Nanobody variants against a Bacillus integrase

Target, Bacillus integrase: MTRISTKDFRNLPIEKWNVTTFREYLKHVHEERYKIPYVTRSHAIEGRMLKAFIAEYKPEATKQFIDACFADYKPTREYPGLNFAFMYSYMKSRLLPRILEEIRRKGAHLSRNTEHISVSTEEIIDYL

Starting nanobody, numbered sequentially along the chain: QVQLQESGGGLVQPGGSLRLSCAASGFDVRSYWMSWVRQAPGEGREWVSTIDADTGRKYYADSVEGRFTIARDNVKNTLYLLMDSLKSDDTAVYYCARTRIDPGGIELDYWGQGTQVTVSS

The two are predicted to dock like this:
């Protein structure tokens, strides 16, 4: 049985998404929403930003952040599309805190409902 | 007027260390993302490291992570690249660059003249 490709965001479980998965996701959502290809001039820099973001906030929060950025951004004639570097640099401080709080709240709720006392921590991420 | 001036390059043996400096004028090094890029003979430019303007978070290419350190001195308005455990593959002209980020992408909008680093026995 062949493993699910890390490019296959449609079938890969969110907890297994990596930089490759998110790049394919960004390309797909961007083209679907804006009808133009996702383009970045500094692919290496953006990739390292994304890798660091995934490591810090985990895939679920990363996806919700990307989705929120696409929903929030209003294209202009000069800037008809969006990229992760801009999301990270200028949209994170406004959009991410609410996303992290929602995830923490849902995790605490699920923990209470399933009654598992475990060493796993609530996902509260220091923003520093 | 924006200017960037690299210095500190030279000839070093494998395993050696160097500290590169990039003196900035015409802007505050704290206000912009700053990057190091290198170009080896006969090759294109390769991104080396970037420092986040707001948080000071540091990013490195896989080829240098663990060996190089980017830093800035806001008092001297200077960017640094501390290079340890140098290898022959690190031989290149090293440039510092100011980085702009907008919805169209990441641009390295101002560059220095470069400083040569040569690693050979």
């Amino acid at each position: 049985m062949t493993r699910i490709s890390t490019k296959d965001f449609r079938n890969l479980p969110i907890e297994k998404w990596n930089v490759t998965t998110f790049r394919e996701y960004l390309k797909h959502v961007h083209e679907e929403r804006y009808k133009i290809p996702y383009v970045t001039r500094s692919h290496a820099i953006e990739g390292r930003m994304l890798k660091a973001f995934i490591a810090e906030y985990k895939p679920e929060a990363t996806k919700q952040f990307i989705d929120a950025c696409f929903a929030d951004y209003k294209p202009t004639r000069e800037y008809p599309g969006l990229n992760f570097a801009f999301m990270y640099s200028y949209m994170k401080s406004r959009l991410l805190p609410r996303i992290l709080e929602e995830i923490r709240r849902k995790g605490a709720h699920l923990s209470r409902n399933t009654e598992h006392i475990s060493v796993s921590t609530e996902e509260i991420i220091d923003y520093l | 007027q924006v200017q960037l001036q690299e210095s500190g390059g030279g000839l070093v043996q494998p395993g050696g260390s160097l500290r590169l400096s990039c003196a900035a004028s015409g802007f505050d090094v704290r206000s912009y993302w700053m990057s190091w890029v290198r170009q080896a003979p006969g090759e294109g430019r390769e991104w080396v490291s970037t420092i986040d303007a707001d948080t000071g978070r540091k990013y490195y290419a896989d080829s240098v992570e663990g060996r190089f350190t980017i830093a800035r001195d806001n008092v001297k308005n200077t960017l640094y690249l501390l290079m340890d455990s140098l290898k022959s593959d690190d031989t290149a002209v090293y440039y510092c660059a100011r980085t702009r980020i907008d919805p169209g992408g990441i641009e390295l909008d101002y560059w220095g003249q470069g400083t040569q680093v040569t690693v050979s026995s």

All structures and binding outcomes here are computational predictions, untested by experiment.

1. The change is P103->I in the binder's CDR3, where proline rests against target Y73, Y79 and F86 and makes a backbone hydrogen bond to N83. Relative to the starting design, predicted affinity is lowered, so the start remains the incumbent. The variant cannot be placed reliably on the target. A beta-branched side chain may fit this aromatic pocket poorly.

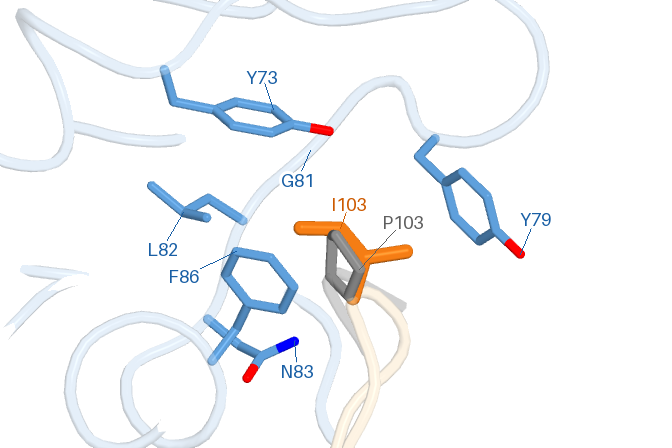
P103->I near target Y73, Y79, N83 and F86, with the old side chain gray, the new one orange and target residues blue. The close-ups each come from a single predicted structure, whose polar contacts are dashed; the discussion ignores those that don't recur across predictions.

2. D52->E lengthens a CDR2 residue that only grazes target Y88. The variant is predicted to gain affinity and becomes the incumbent. Glutamate lies against Y88 and hydrogen-bonds to it, probably because the extra methylene brings the carboxylate within reach. Binder Y59 loses contact with Y88, and binder E65 loses its salt bridge to target R48.

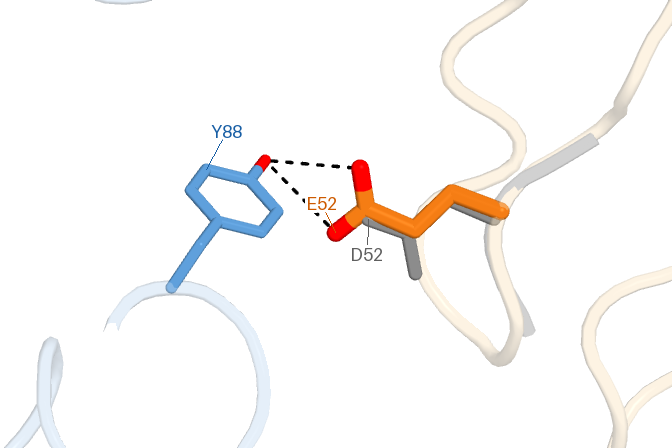
D52->E beside target Y88.

3. T50->G and R57->W alter CDR2, where threonine brushes target I45 and arginine forms a salt bridge with target E56. The pair is predicted to weaken binding and is dropped. Neither new residue engages the target consistently. Losing the charge pair is a plausible cause, although the changes are not tested separately.

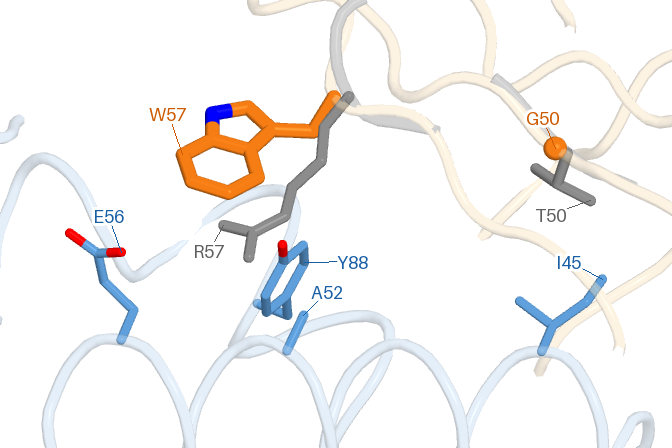
T50->G and R57->W with target I45, A52, E56 and Y88.

4. Consider D102->E in CDR3, where aspartate contacts and hydrogen-bonds to target Y79 while its backbone bonds to N83. Computed affinity falls below the incumbent's. Glutamate keeps these interactions, while binder I106 loses target E46 and binder E65 regains target R48. The contacts do not clearly explain the decline.

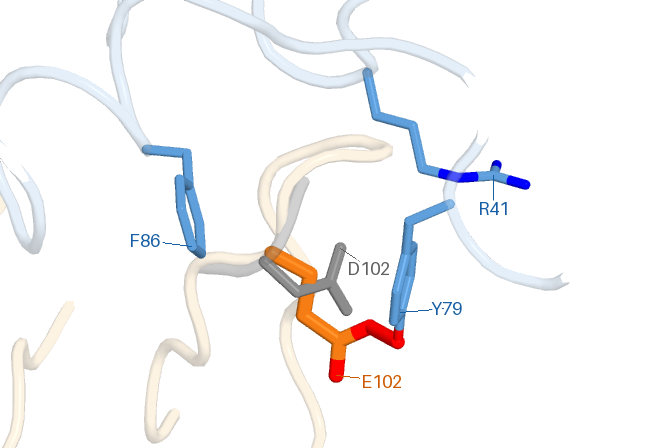
D102->E with target R41, Y79 and F86.

5. G105->W and I106->Y enlarge neighboring CDR3 residues. Glycine skims target R41 and N83, and isoleucine sits against S42, I45, E46 and A85. The variant is expected to lose a great deal of affinity, and no dependable bound model emerges. The rings may crowd the interface or distort the loop, with either or both responsible.

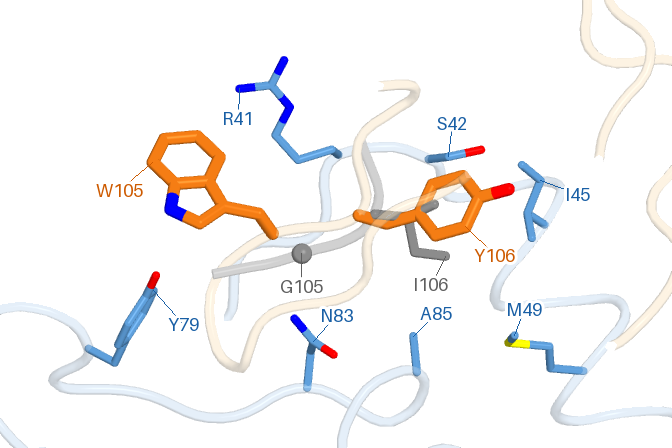
G105->W and I106->Y with target R41, S42, I45, N83 and A85.

6. Y59->M replaces a CDR2 tyrosine lying against target R48 and M49. The change is predicted to leave binding about the same and is not kept. Methionine retains only M49, and binder E52 loses target Y88. New contacts, from binder W33 to target S89 and from binder E65 to R48, may compensate.

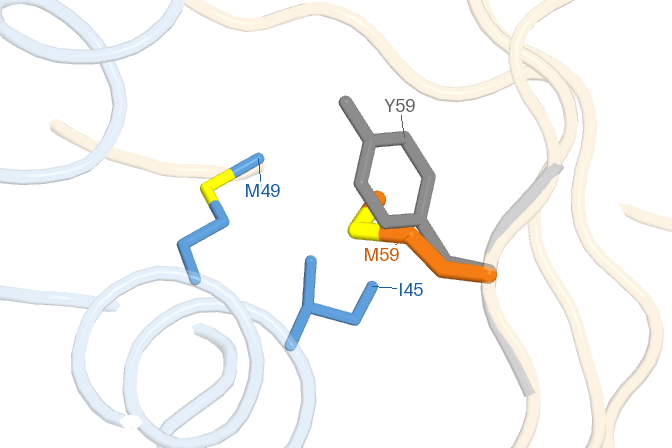
Y59->M near target I45 and M49, with the old binder overlaid on the new pose.

7. G105->A adds a methyl group to the CDR3 glycine that lightly meets target R41 and N83. Relative to the incumbent, modelled affinity is sharply lowered. Alanine gains contact with R41, so the contacts do not account for the loss. The loop may need a backbone conformation that glycine adopts more readily than other residues.

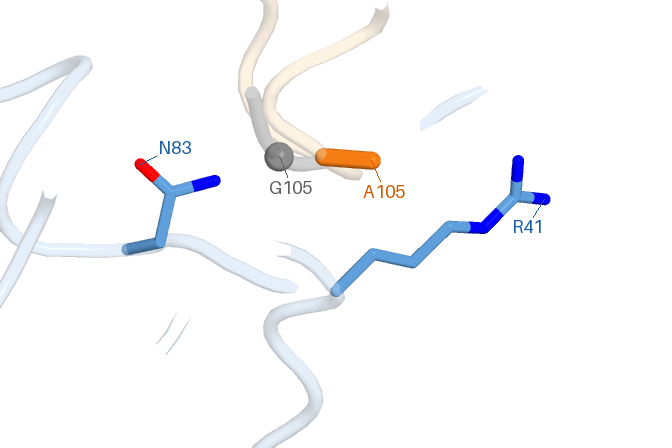
G105->A beside target R41 and N83.

8. W33->I removes a CDR1 ring that contacts target M49 and Y88. The variant is predicted to lose affinity by a wide margin. Isoleucine merely grazes target S89, while binder I101 and I106 lose target S89 and E46, respectively. The broad indole probably fills space that isoleucine cannot, and may help position CDR3.

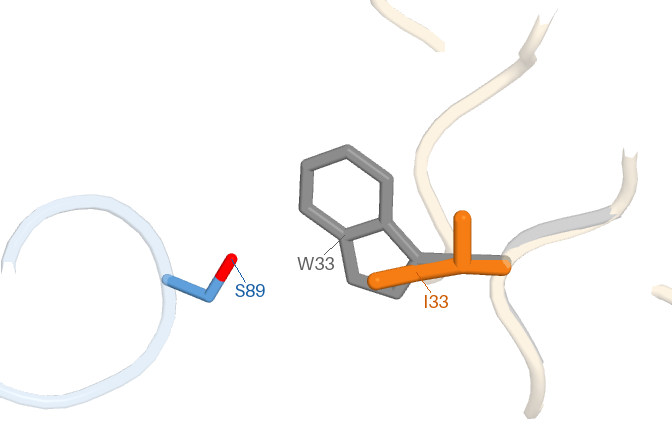
W33->I near target S89, with the old binder overlaid on the new pose.

9. R57->Y and D102->F replace the binder's salt bridge partner for target E56 and its hydrogen bond partner for target Y79. Together they are predicted to weaken binding. Tyrosine meets target A52, and phenylalanine stays against Y79 with its backbone bonded to N83. Both polar side-chain interactions disappear, and the rings apparently fail to make up for them.

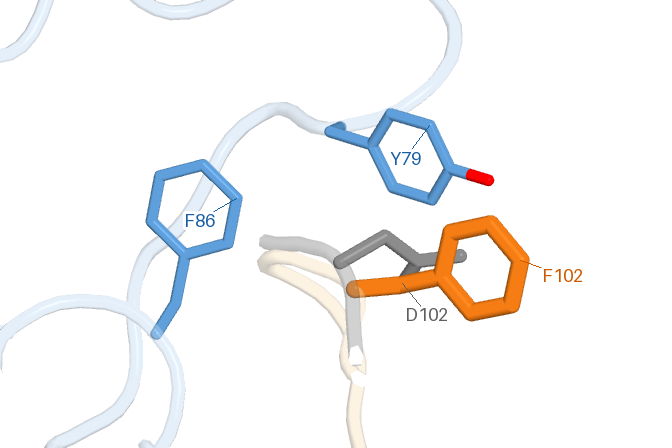
D102->F near target Y79 and F86, with the old binder overlaid on the new pose.

10. Consider P103->F with G104->Q. Proline occupies the target's aromatic pocket, and glycine skims target V39, R41, Y79 and N83. Predicted affinity is essentially unchanged, and the incumbent stays. Phenylalanine keeps proline's contacts and adds target L82, while glutamine hydrogen-bonds to R41. These gains may be offset as binder I101 loses target F86 and binder D102 sits less closely against Y79.

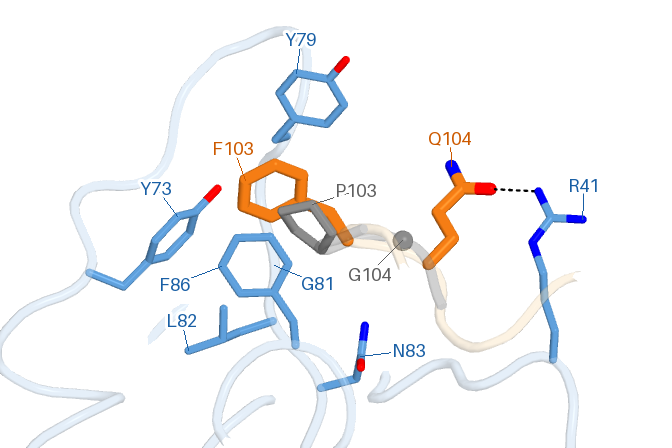
P103->F and G104->Q with target R41, Y73, Y79, L82 and F86.

11. G105->E places an acid at the binder glycine bordering target R41 and N83. The variant is expected to lose affinity. Glutamate forms a salt bridge with R41, which may explain why it fares less poorly than alanine. Both results fit a backbone preference for glycine.

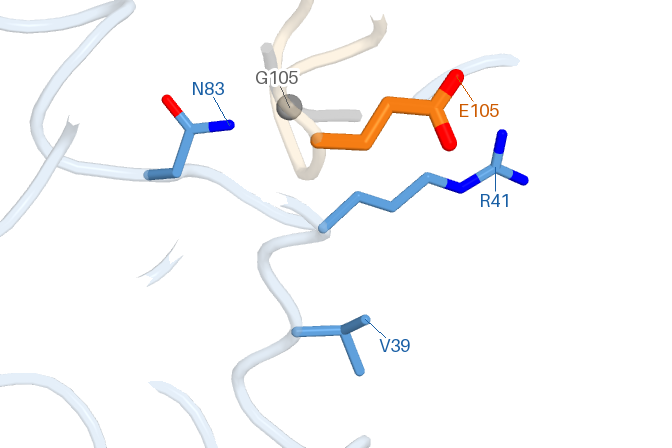
G105->E with target V39, R41 and N83.

12. T99->I alters a CDR3 residue with no persistent hold on the target. The change is predicted to strengthen binding and joins E52 in the incumbent. Isoleucine only brushes target I45, so direct contact explains little. It may extend the nonpolar surface there or steady the base of the loop.

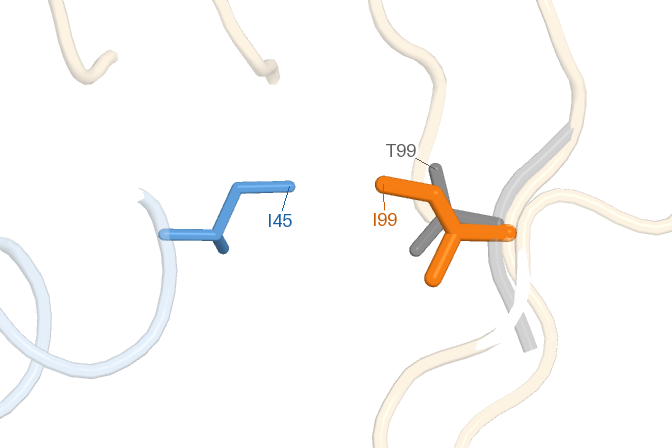
T99->I near target I45, with the old binder overlaid on the new pose.

13. T55->G removes a CDR2 side chain that makes no lasting target contact. Computed affinity stays roughly level with the incumbent's, and threonine is retained. Glycine is likewise unengaged. Binder R57 gains contacts with target A52 and Y88, including a hydrogen bond to the latter, without evident benefit.

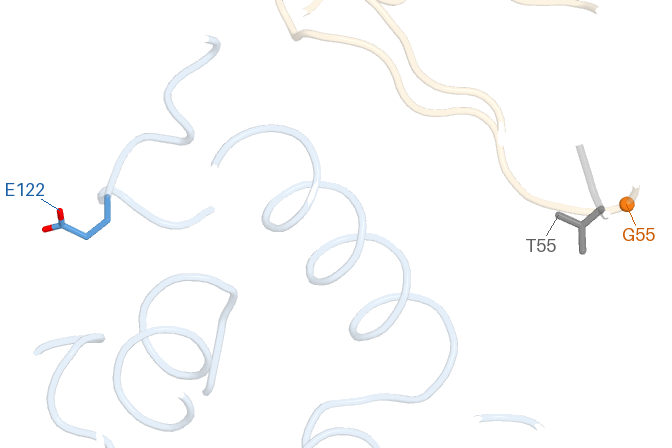
T55->G shown with target E122.

14. R30->V and P103->S change a CDR1 arginine that does not engage the target and the proline among target Y73, Y79 and F86. The variant is predicted to lose affinity. Valine remains unengaged, while serine keeps proline's contacts and hydrogen-bonds to Y73. Binder D102 loses its hydrogen bond to Y79. Serine's smaller nonpolar surface may be costly, though its effect is not isolated.

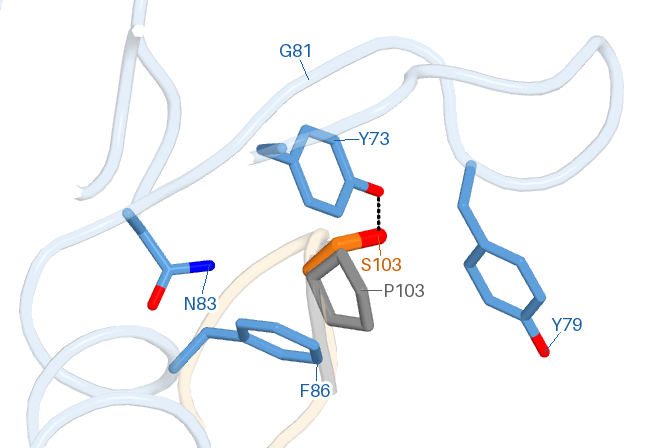
P103->S with target Y73, Y79, N83 and F86.

15. This round combines D102->T and L108->F in CDR3. Aspartate hydrogen-bonds to target Y79 and, through its backbone, N83, while leucine has no regular target partner. The pair is predicted to strengthen binding and is carried forward. Threonine loses the Y79 hydrogen bond but keeps the other contacts, and phenylalanine reaches target I45. Covering that hydrophobic side chain may help, but neither change can be credited alone.

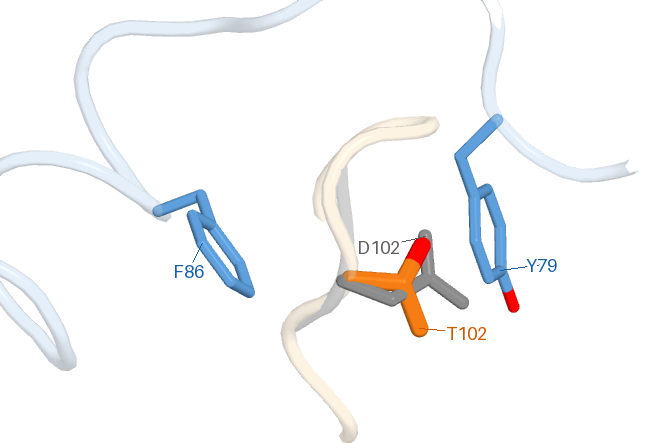
D102->T beside target Y79 and F86.

16. Consider R100->K with G104->V. In the incumbent, arginine grazes target Y79 and the glycine backbone hydrogen-bonds to target R41. Modelled affinity is lowered. Lysine makes no sustained contact, and valine lies against Y79 without the R41 bond. A branched residue may reshape the turn, although losing arginine could also matter.

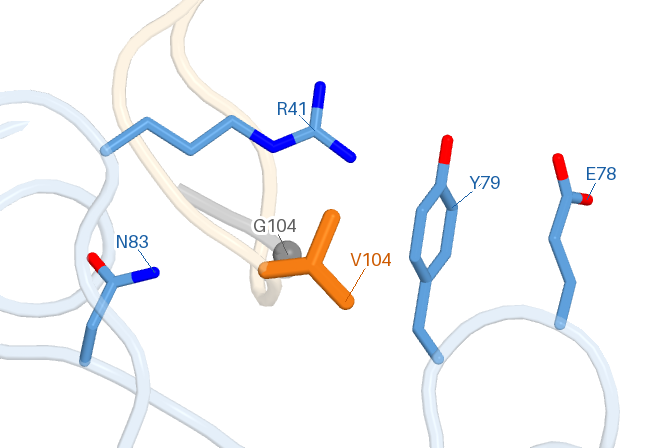
G104->V with target R41, E78, Y79 and N83.

17. I101->Y and I106->V alter two CDR3 isoleucines, the first nestled against target A85, F86, S89 and Y90, the second against S42, I45, E46 and A85. The variant is expected to suffer a large loss of affinity. Its placement on the target is uncertain. Tyrosine may overfill one site, valine may underfill the other, or both.

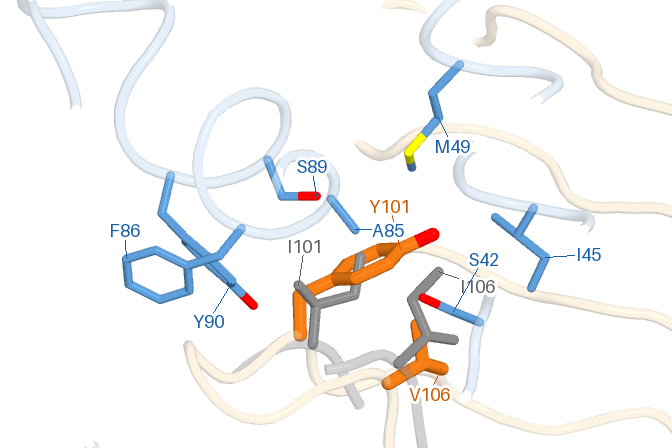
I101->Y and I106->V with target S42, I45, A85, F86, S89 and Y90.

The best design is that of round 15, carrying D52->E, T99->I, D102->T and L108->F. It is predicted to bind far better than the start, with a confidently modelled interface.

Final sequence: QVQLQESGGGLVQPGGSLRLSCAASGFDVRSYWMSWVRQAPGEGREWVSTIEADTGRKYYADSVEGRFTIARDNVKNTLYLLMDSLKSDDTAVYYCARIRITPGGIEFDYWGQGTQVTVSS

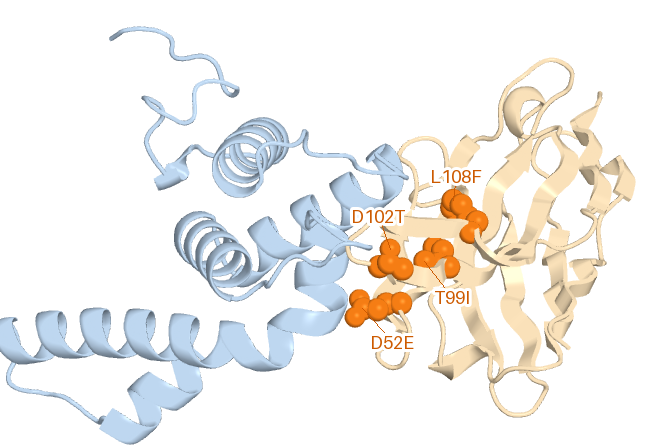
The final complex, with the target pale blue, the binder pale orange and side chains that differ from the start as orange spheres.

The predictions favor a binder whose CDR3 fits nonpolar side chains closely to the target: I101 against A85, F86 and Y90, P103 among Y73, Y79 and F86, and I106 and F108 over I45, with I99 nearby. Binder T102, favored together with F108, rests against target Y79. Backbone bonds link binder positions 102 and 103 to target N83, and G104 to target R41. Outside CDR3, the models favor a large aromatic at binder position 33 against target M49 and Y88, and glutamate at 52 to reach Y88. Binder R57, D62 and E107 pair with target E56, R48 and R41, and framework W47 covers target A44, I45 and R48, although none of these is varied alone.

Binder positions 55 and 59 tolerate the changes tried, and 103 accepts phenylalanine alongside Q104. The predictions argue most clearly against replacing binder G105 or shrinking W33, and also against isoleucine at 103 or glutamate at 102. Paired changes suggest caution in resizing I101 and I106, branching G104, placing serine at 103 or removing the charge of R57.